Editing an antibody Fv against an AMP-binding protein

The starting design is an antibody Fv that sits on helices and loops of an AMP-binding protein from Alteromonadales, possibly a single domain of it. All structures and binding outcomes here are computed predictions, not measurements.

Target: GQSLTYKELDRRANQLAHYLRNIHGVGPDKLVGVCLERGFEMVISIMGILKAGGAYVPLDPSYPGSRLAYMVKDACMDTVLTVSSVSSRLPEGEFTQVLLDELTLLDGYSEASPKVIDTAVTSDNLAYVIYTSGSTGQPKGVMVEH

Starting design: VH: QVQLQESGPGLVAPSQSLSITCTVSGFSLTSLGVNWVRQPPGKGLEWLGMIFKKGSTRYNSALKSRLSISKDNSKSQVFLKMNSLHTDDTARYYCARAENMVIDYWGQGTTLTVSS VL: DIVLTQSPASLSASVGETVTITCRASGNIGNELAWYQQKQGKSPQLLVYYASRLADGVPSRFSGSGSGTQYSLKINSLQPEDFGSYYCQHNGNTSSTFGGGTKLEIK

Folding the sequences together gives this model.
Amino acid sequence: GQSLTYKELDRRANQLAHYLRNIHGVGPDKLVGVCLERGFEMVISIMGILKAGGAYVPLDPSYPGSRLAYMVKDACMDTVLTVSSVSSRLPEGEFTQVLLDELTLLDGYSEASPKVIDTAVTSDNLAYVIYTSGSTGQPKGVMVEH
Amino acid sequence: QVQLQESGPGLVAPSQSLSITCTVSGFSLTSLGVNWVRQPPGKGLEWLGMIFKKGSTRYNSALKSRLSISKDNSKSQVFLKMNSLHTDDTARYYCARAENMVIDYWGQGTTLTVSS
Amino acid sequence: DIVLTQSPASLSASVGETVTITCRASGNIGNELAWYQQKQGKSPQLLVYYASRLADGVPSRFSGSGSGTQYSLKINSLQPEDFGSYYCQHNGNTSSTFGGGTKLEIK
């Protein structure tokens, strides 16, 4: 496979953060889905969402489509980060899929970290939501703050 | 203070090549990209291409075979080259800075006339 | 590639009127839309970016709106200095395009 230095990962995460803030309105308590296999796209996505001030929602691509659909609807996601090889696993809906297959989509964005003051994020804002098996059999979103 | 200044030949014969230089100050070409835009007399704006901070380029698909954008970061210069000129290439040529994909500062432009 | 259809191509209005210029994209471009003003003999100047965000120094009588494929620039209480040409632009990572322009003449 390919490798990236920590510095390169940070730069790409910063670019993604600017992209998400400006193009998709990501900010405090805004939920962004992450439907990716383990790898540097996942790391960049999580870091970028957090740097933008938003909250990420992991969407395991190995889950059945019905479970993914439930999670997207339940969390009211507007945006999901994914790659083309996985994107067909996601339901059709009122959300936008952002394909990270080629990181060159970020080339025009700043590599500098968004300033925390500019994002308006505080420790009371969501950082991530994870879904667990609830006692009733339906996945249950568990919210964790910054 | 951000400035961009275009410099070109003014008059060129058909079938020859154009080379326009954009000299920038107030920002680094290693930090921000530059777009090229032209405007024929009495007509609208036409995007030609862009060069990103790391050197990759994008071009207007209708003109791609004739265009080349390059830069010299140490000289703060961006270069537009266009081959096989026609009289329809007569226009004012602008370079413009972009930050986070927003063009925010434009040069004054330089006029190119393509005439026999 | 995205095509932007701008309308009207020309517009005459009196000082004090409110005018609206529209820009329609051939595909969904989200917030990747900007508006520029170009006064005769001058370089274009940024008015609005990310569809609705007003550039620094631009009077509040200007506003941008829209999403998806439909966008508008509105000028409230038109002033004599507002005449000129207006362009919408999509600046995407793979390509960019301008609308055909709207010439605003003050009567």

Numbering runs sequentially along each chain, not by an antibody scheme. The heavy chain covers target D107 to E111. Heavy-chain F52 and M101 lie against this stretch, K53 and N100 hydrogen-bond to its backbone, and K54 and R58 form salt bridges with target E111 and D107, respectively. Light-chain N31, E32 and Y50 gather around target I23, while light-chain N93 rests on target L105. Each mutant is made from the best design so far, called the template.

The first mutant is light-chain E32→D in CDR-L1, where the glutamate lies against target I23. In silico, affinity improves over the template. The aspartate keeps that contact, light-chain N31 loses its side-chain hydrogen bonds to the backbone of target N22 and I23, and heavy-chain K54 nears the like-charged target R12. These contacts do not explain the gain. The edit is carried forward.

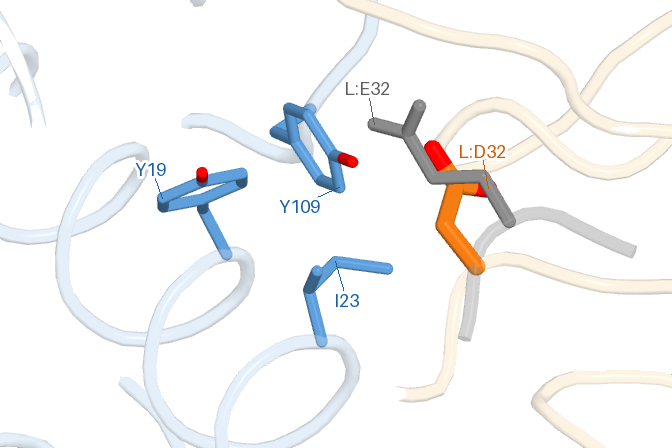
Light-chain E32→D, with the old side chain gray, the new one orange, and target Y19, I23 and Y109 blue. Dashes in these pictures mark polar contacts in a single prediction; only those that persist from model to model count as bonds in the text.

Next, heavy-chain F52→R comes with light-chain I29→Q and D32→V. The CDR-H2 phenylalanine covers target D107 and G108, the isoleucine grazes target I23, and the aspartate rests on it. Predicted affinity comes out far behind the template's. No reliable pose emerges. Losing the flat ring may matter, but the edits cannot be separated.

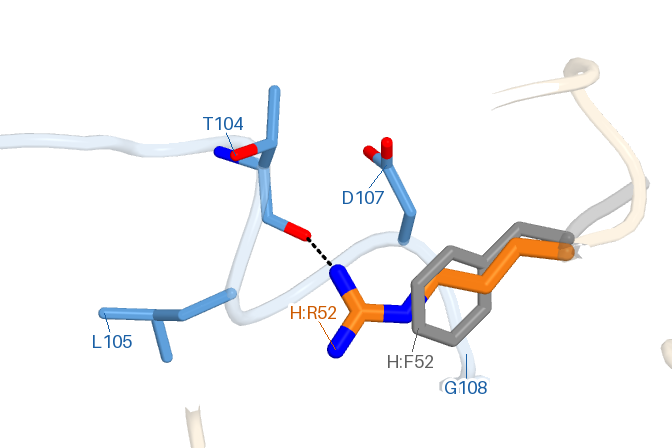
Heavy-chain F52→R beside target L105, D107 and G108.

Another mutant combines heavy-chain F52→M and N100→Y with light-chain Y50→W. The old residues meet target D107 and G108, G108 to S110, and N22 and I23, respectively. This set is computed to underperform the template badly. Its placement is uncertain, and crowding by the larger rings is only one possible cause.

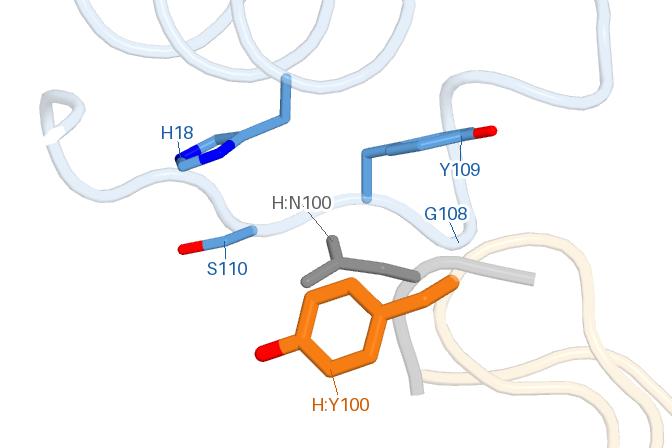
Heavy-chain N100→Y with target G108, Y109 and S110.

Heavy-chain S56→T and M101→G arrive with light-chain G30→V. The serine hydrogen-bonds to target D107, the methionine lies on target G108 and Y109, and the glycine hardly reaches target I23. With these edits, affinity is expected to increase. Light-chain V30 now sits against target I23 and H24, while both edited heavy-chain positions make only glancing contact. New hydrogen bonds link heavy-chain N100 to target Y109, and light-chain N31 and N93 to the backbone of target I23 and E102, respectively. Added nonpolar contact may contribute, though this mutant isolates nothing. All three edits enter the template.

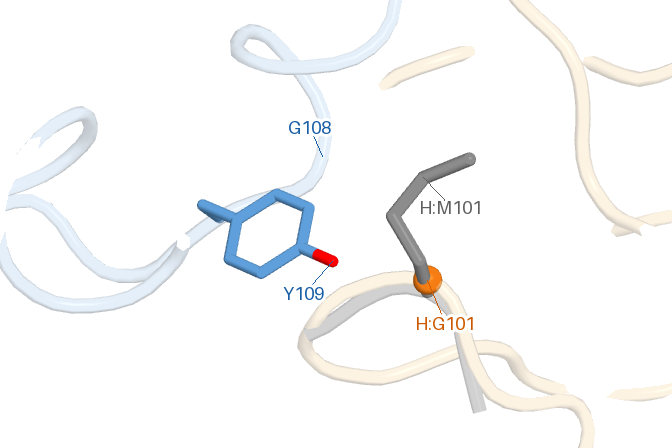
Heavy-chain M101→G beside target G108 and Y109.

Heavy-chain F52→V and R58→N, with light-chain D32→G, replace the ring over target D107 and G108, an arginine now hydrogen-bonded to target T104, and the aspartate on target I23. The change seems to hurt predicted binding severely. There is no dependable pose; three smaller side chains may leave too little surface in contact.

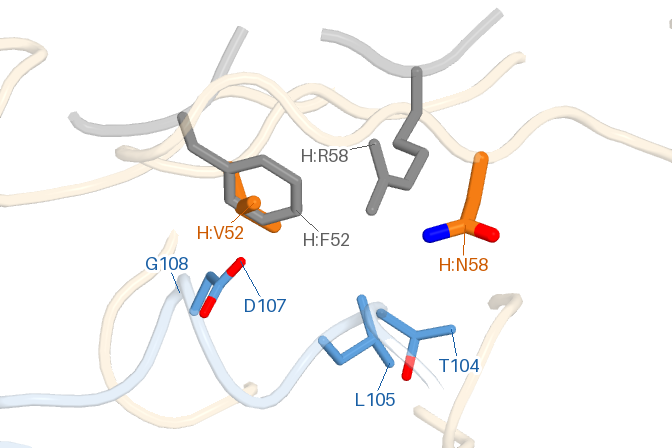
Heavy-chain F52→V and R58→N with target T104, L105, D107 and G108.

Heavy-chain T56→S restores serine where threonine brushes target D107. In silico, affinity is on par with the template. Serine also just brushes that residue, so the methyl group appears unimportant. A hydrogen bond appears between light-chain N28 and target T96, without evident benefit. The template keeps threonine.

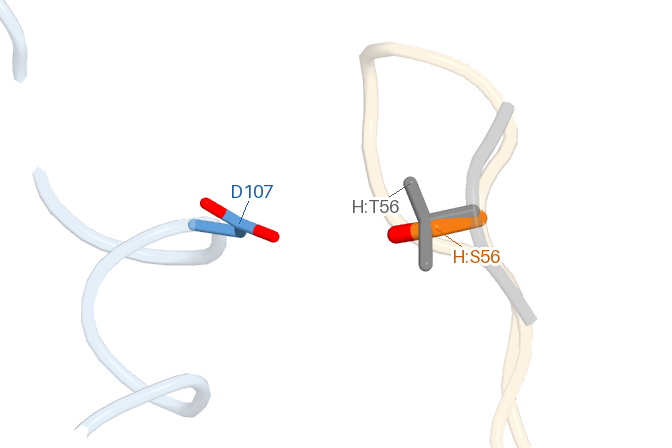
Heavy-chain T56→S beside target D107.

Light-chain V30→I enlarges the side chain lying on target I23 and H24. Modelled affinity comes out behind the template's. Isoleucine keeps those contacts and also reaches target T96, so wider contact is not enough. Valine may simply fit the space better, and it stays.

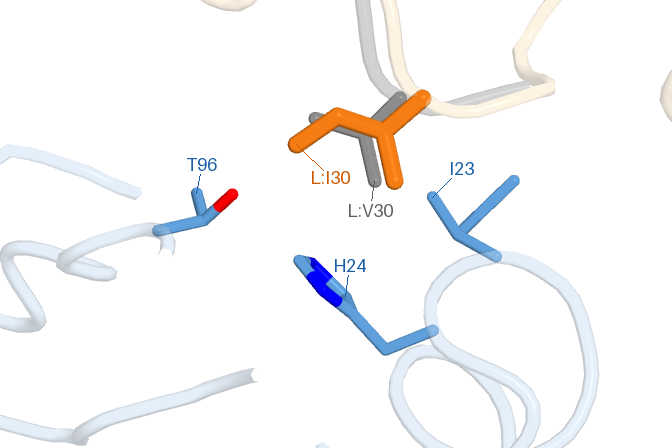
Light-chain V30→I with target I23, H24 and T96.

Light-chain N93→Y alters a CDR-L3 asparagine that hydrogen-bonds to the backbone of target E102, T104 and L105 and lies against target L103 and L105. The mutant is predicted to underperform the template by a wide margin. No trustworthy pose results. A small amide can both donate and accept hydrogen bonds close to a backbone, an arrangement that bulky tyrosine probably cannot reproduce.

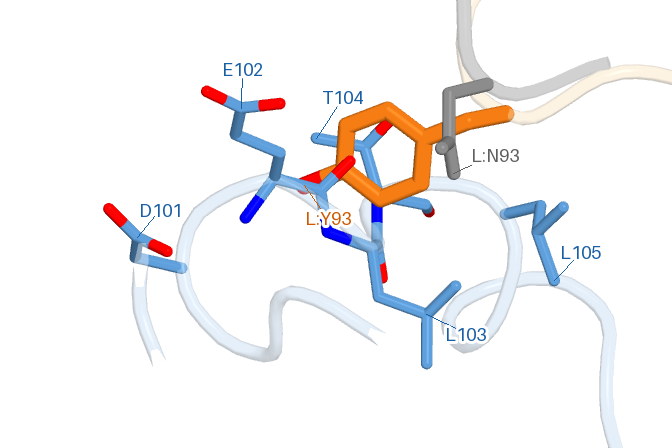
Light-chain N93→Y, overlaid on the template's pose, with target D101 to L105.

Light-chain D32→F puts a ring in place of the aspartate against target I23. Affinity is expected to decrease sharply, and the binding geometry is unresolved. Although the neighbor is hydrophobic, aspartate fares better than both glutamate and phenylalanine, which suggests limited room.

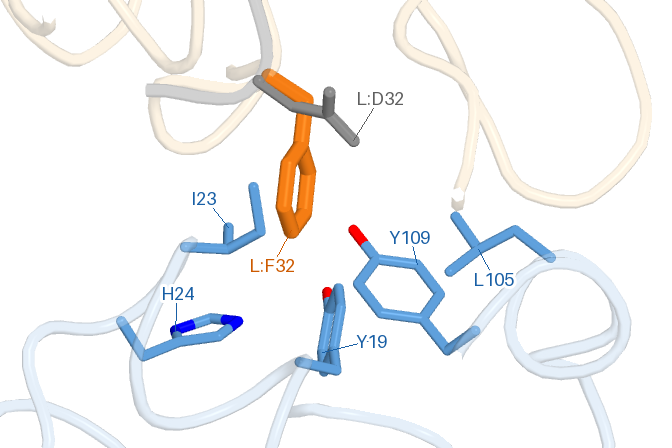
Light-chain D32→F, overlaid on the template's pose, with target Y19, I23 and Y109.

Heavy-chain K54→E joins light-chain V30→D and N93→T. The lysine pairs with target E111, the valine lies on target I23 and H24, and the asparagine holds the backbone around target T104. The combination seems to hurt computed affinity greatly, leaving no credible pose. Charge repulsion, lost nonpolar contact and lost hydrogen bonds are all plausible causes.

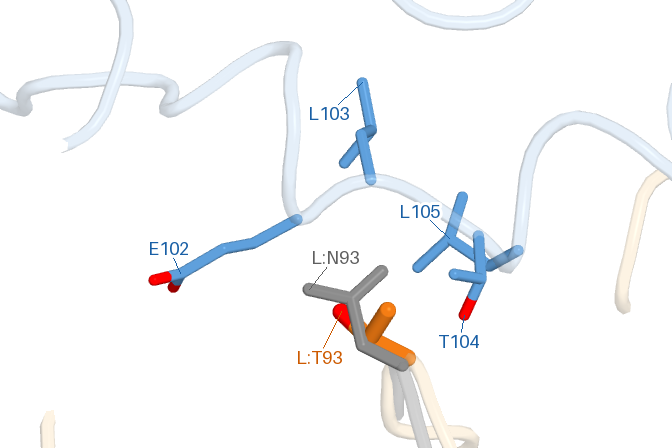
Light-chain N93→T, overlaid on the template's pose, with target E102 to L105.

The next mutant carries heavy-chain F52→S and G101→Y with light-chain Y50→Q. The phenylalanine covers target D107 and G108, the glycine skims target G108 and Y109, and the tyrosine covers target N22 and I23. In silico, affinity declines steeply relative to the template. The new contacts are uncertain. Removing either ring, or adding one in CDR-H3, could be responsible.

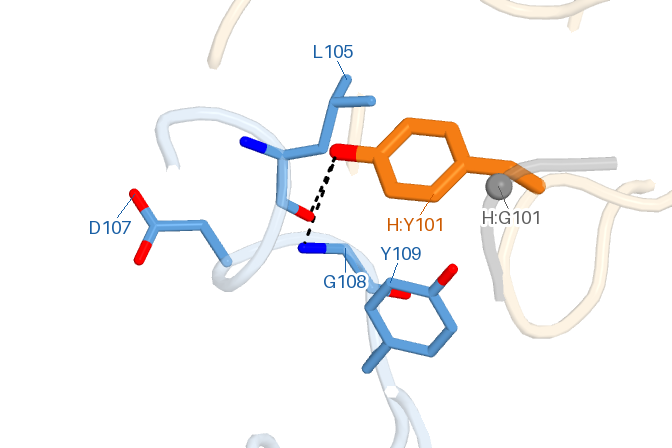
Heavy-chain G101→Y with target L105, G108 and Y109.

Heavy-chain E99→P and G101→N accompany light-chain V30→Y. The glutamate and glycine lightly touch target G108, the glycine also skims target Y109, and the valine meets target I23 and H24. Predicted affinity comes out far behind, with no settled pose. Proline may distort CDR-H3, and tyrosine may be too large where even isoleucine is disfavored.

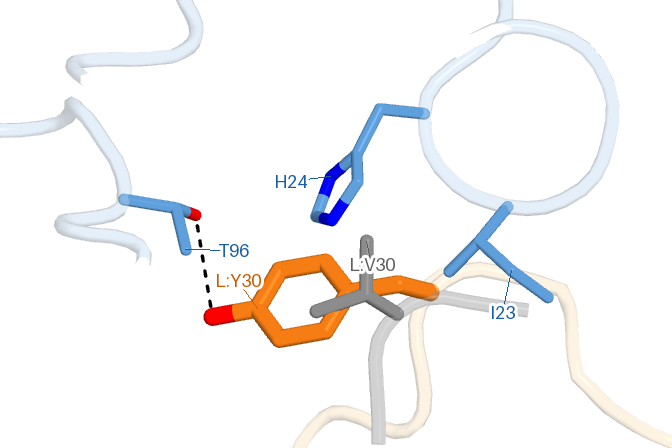
Light-chain V30→Y beside target I23, H24 and T96.

Light-chain Y50→R replaces the CDR-L2 ring lying on target N22 and I23. This mutant is modelled to underperform the template heavily, and it cannot be placed reliably. A broad aromatic face probably suits this helix better than a flexible, charged side chain.

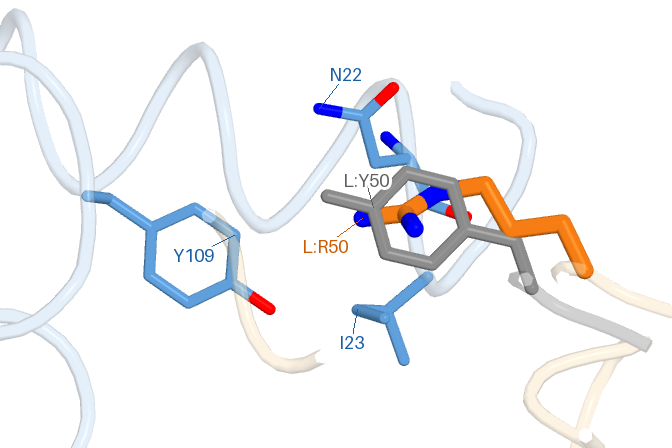
Light-chain Y50→R with target N22, I23 and Y109.

Light-chain N91→V changes a CDR-L3 residue that only grazes target L105. Affinity is expected to fall a long way. No clear pose is found, and so faint a contact does not explain the loss. The asparagine might support the loop's shape.

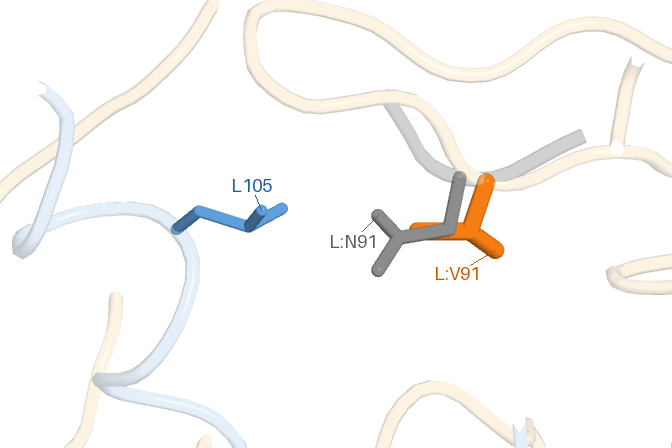
Light-chain N91→V beside target L105.

Heavy-chain R58→Y replaces the CDR-H2 arginine that hydrogen-bonds to target T104. The edit seems to hurt predicted binding badly, and the interface is left undefined. A rigid ring may fit poorly here, or the positive charge may matter near this acidic stretch of the target.

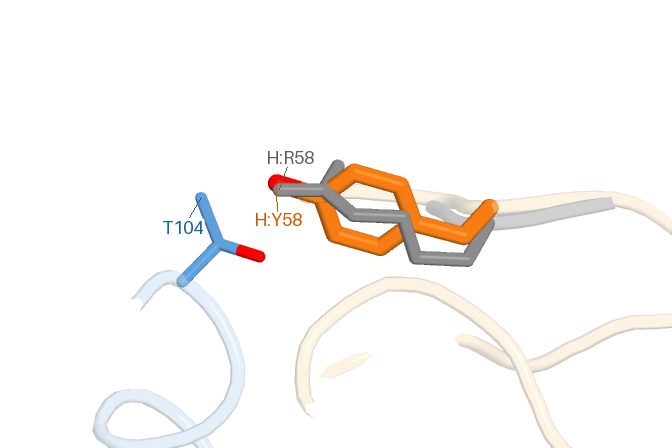
Heavy-chain R58→Y, overlaid on the template's pose, with target T104.

Heavy-chain G101→M restores methionine where glycine skims target G108 and Y109. In silico, affinity improves over the template. Methionine lies against target L105, G108 and Y109. Hydrogen bonds from heavy-chain R58 to target T104 and heavy-chain N100 to target Y109 disappear, as does the contact of light-chain N93 with target L103. Filling this space with a flexible nonpolar side chain apparently outweighs those losses. This mutant becomes the template.

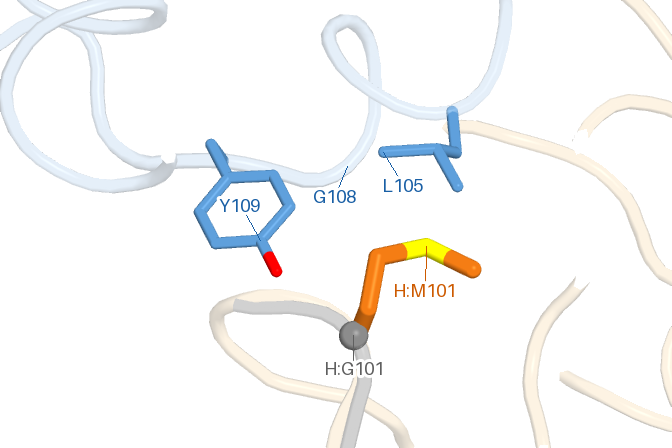
Heavy-chain G101→M with target L105, G108 and Y109.

Heavy-chain N100→D alters a CDR-H3 residue that bonds backbone to backbone with target G108, rests on target Y109 and hydrogen-bonds to the backbone of target S110. Computed affinity comes out even with the template's. Aspartate keeps all these contacts, suggesting that shape matters more than charge here. The template retains asparagine.

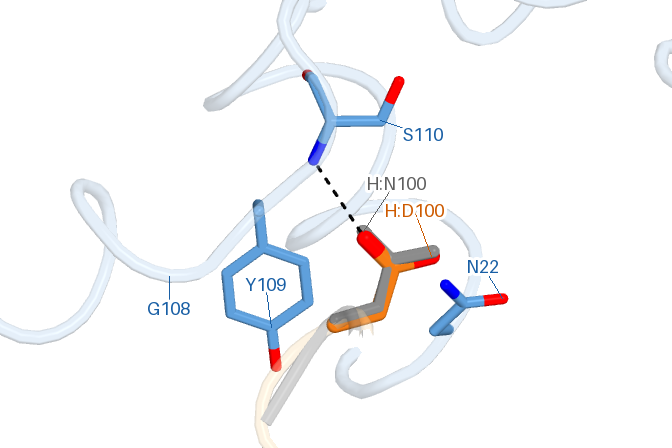
Heavy-chain N100→D with target G108, Y109 and S110.

The best design overall carries heavy-chain S56→T and light-chain G30→V and E32→D, with heavy-chain M101 back in place. Its predicted binding is far better than the starting design's, and its interface is modelled with confidence.

Final design: VH: QVQLQESGPGLVAPSQSLSITCTVSGFSLTSLGVNWVRQPPGKGLEWLGMIFKKGTTRYNSALKSRLSISKDNSKSQVFLKMNSLHTDDTARYYCARAENMVIDYWGQGTTLTVSS VL: DIVLTQSPASLSASVGETVTITCRASGNIVNDLAWYQQKQGKSPQLLVYYASRLADGVPSRFSGSGSGTQYSLKINSLQPEDFGSYYCQHNGNTSSTFGGGTKLEIK

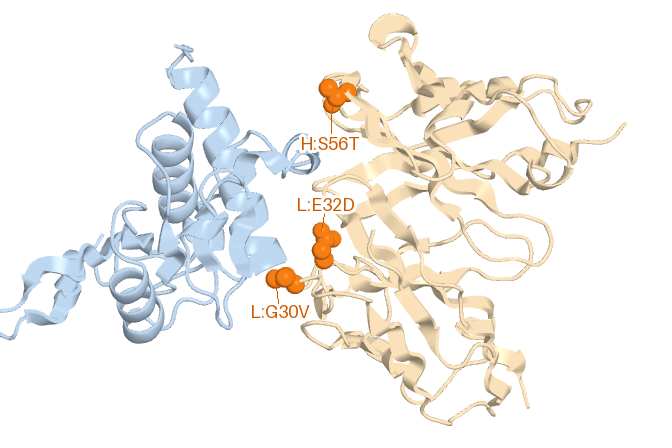
The final complex, with the target pale blue, the binder pale orange, and side chains that differ from the start as orange spheres.

Along target L105 to E111, the predictions favor a flexible nonpolar side chain at heavy-chain 101 and a compact asparagine or aspartate at heavy-chain 100. Serine and threonine serve equally at heavy-chain 56. The favored interface also keeps aromatic heavy-chain F52, heavy-chain K53 on the target backbone, and heavy-chain K54 paired with target E111, though none of these is tested alone.

Around target N22 to H24, the predictions favor a small branched valine at light-chain 30, a short aspartate at 32 and a tyrosine ring at 50, with light-chain N31 and R53 supplying hydrogen bonds. Near target T104 and L105, they favor keeping light-chain N91 and N93 and heavy-chain R58. They argue against extra bulk at light-chain 30, 32 and 93, arginine at light-chain 50, valine at light-chain 91 and tyrosine at heavy-chain 58.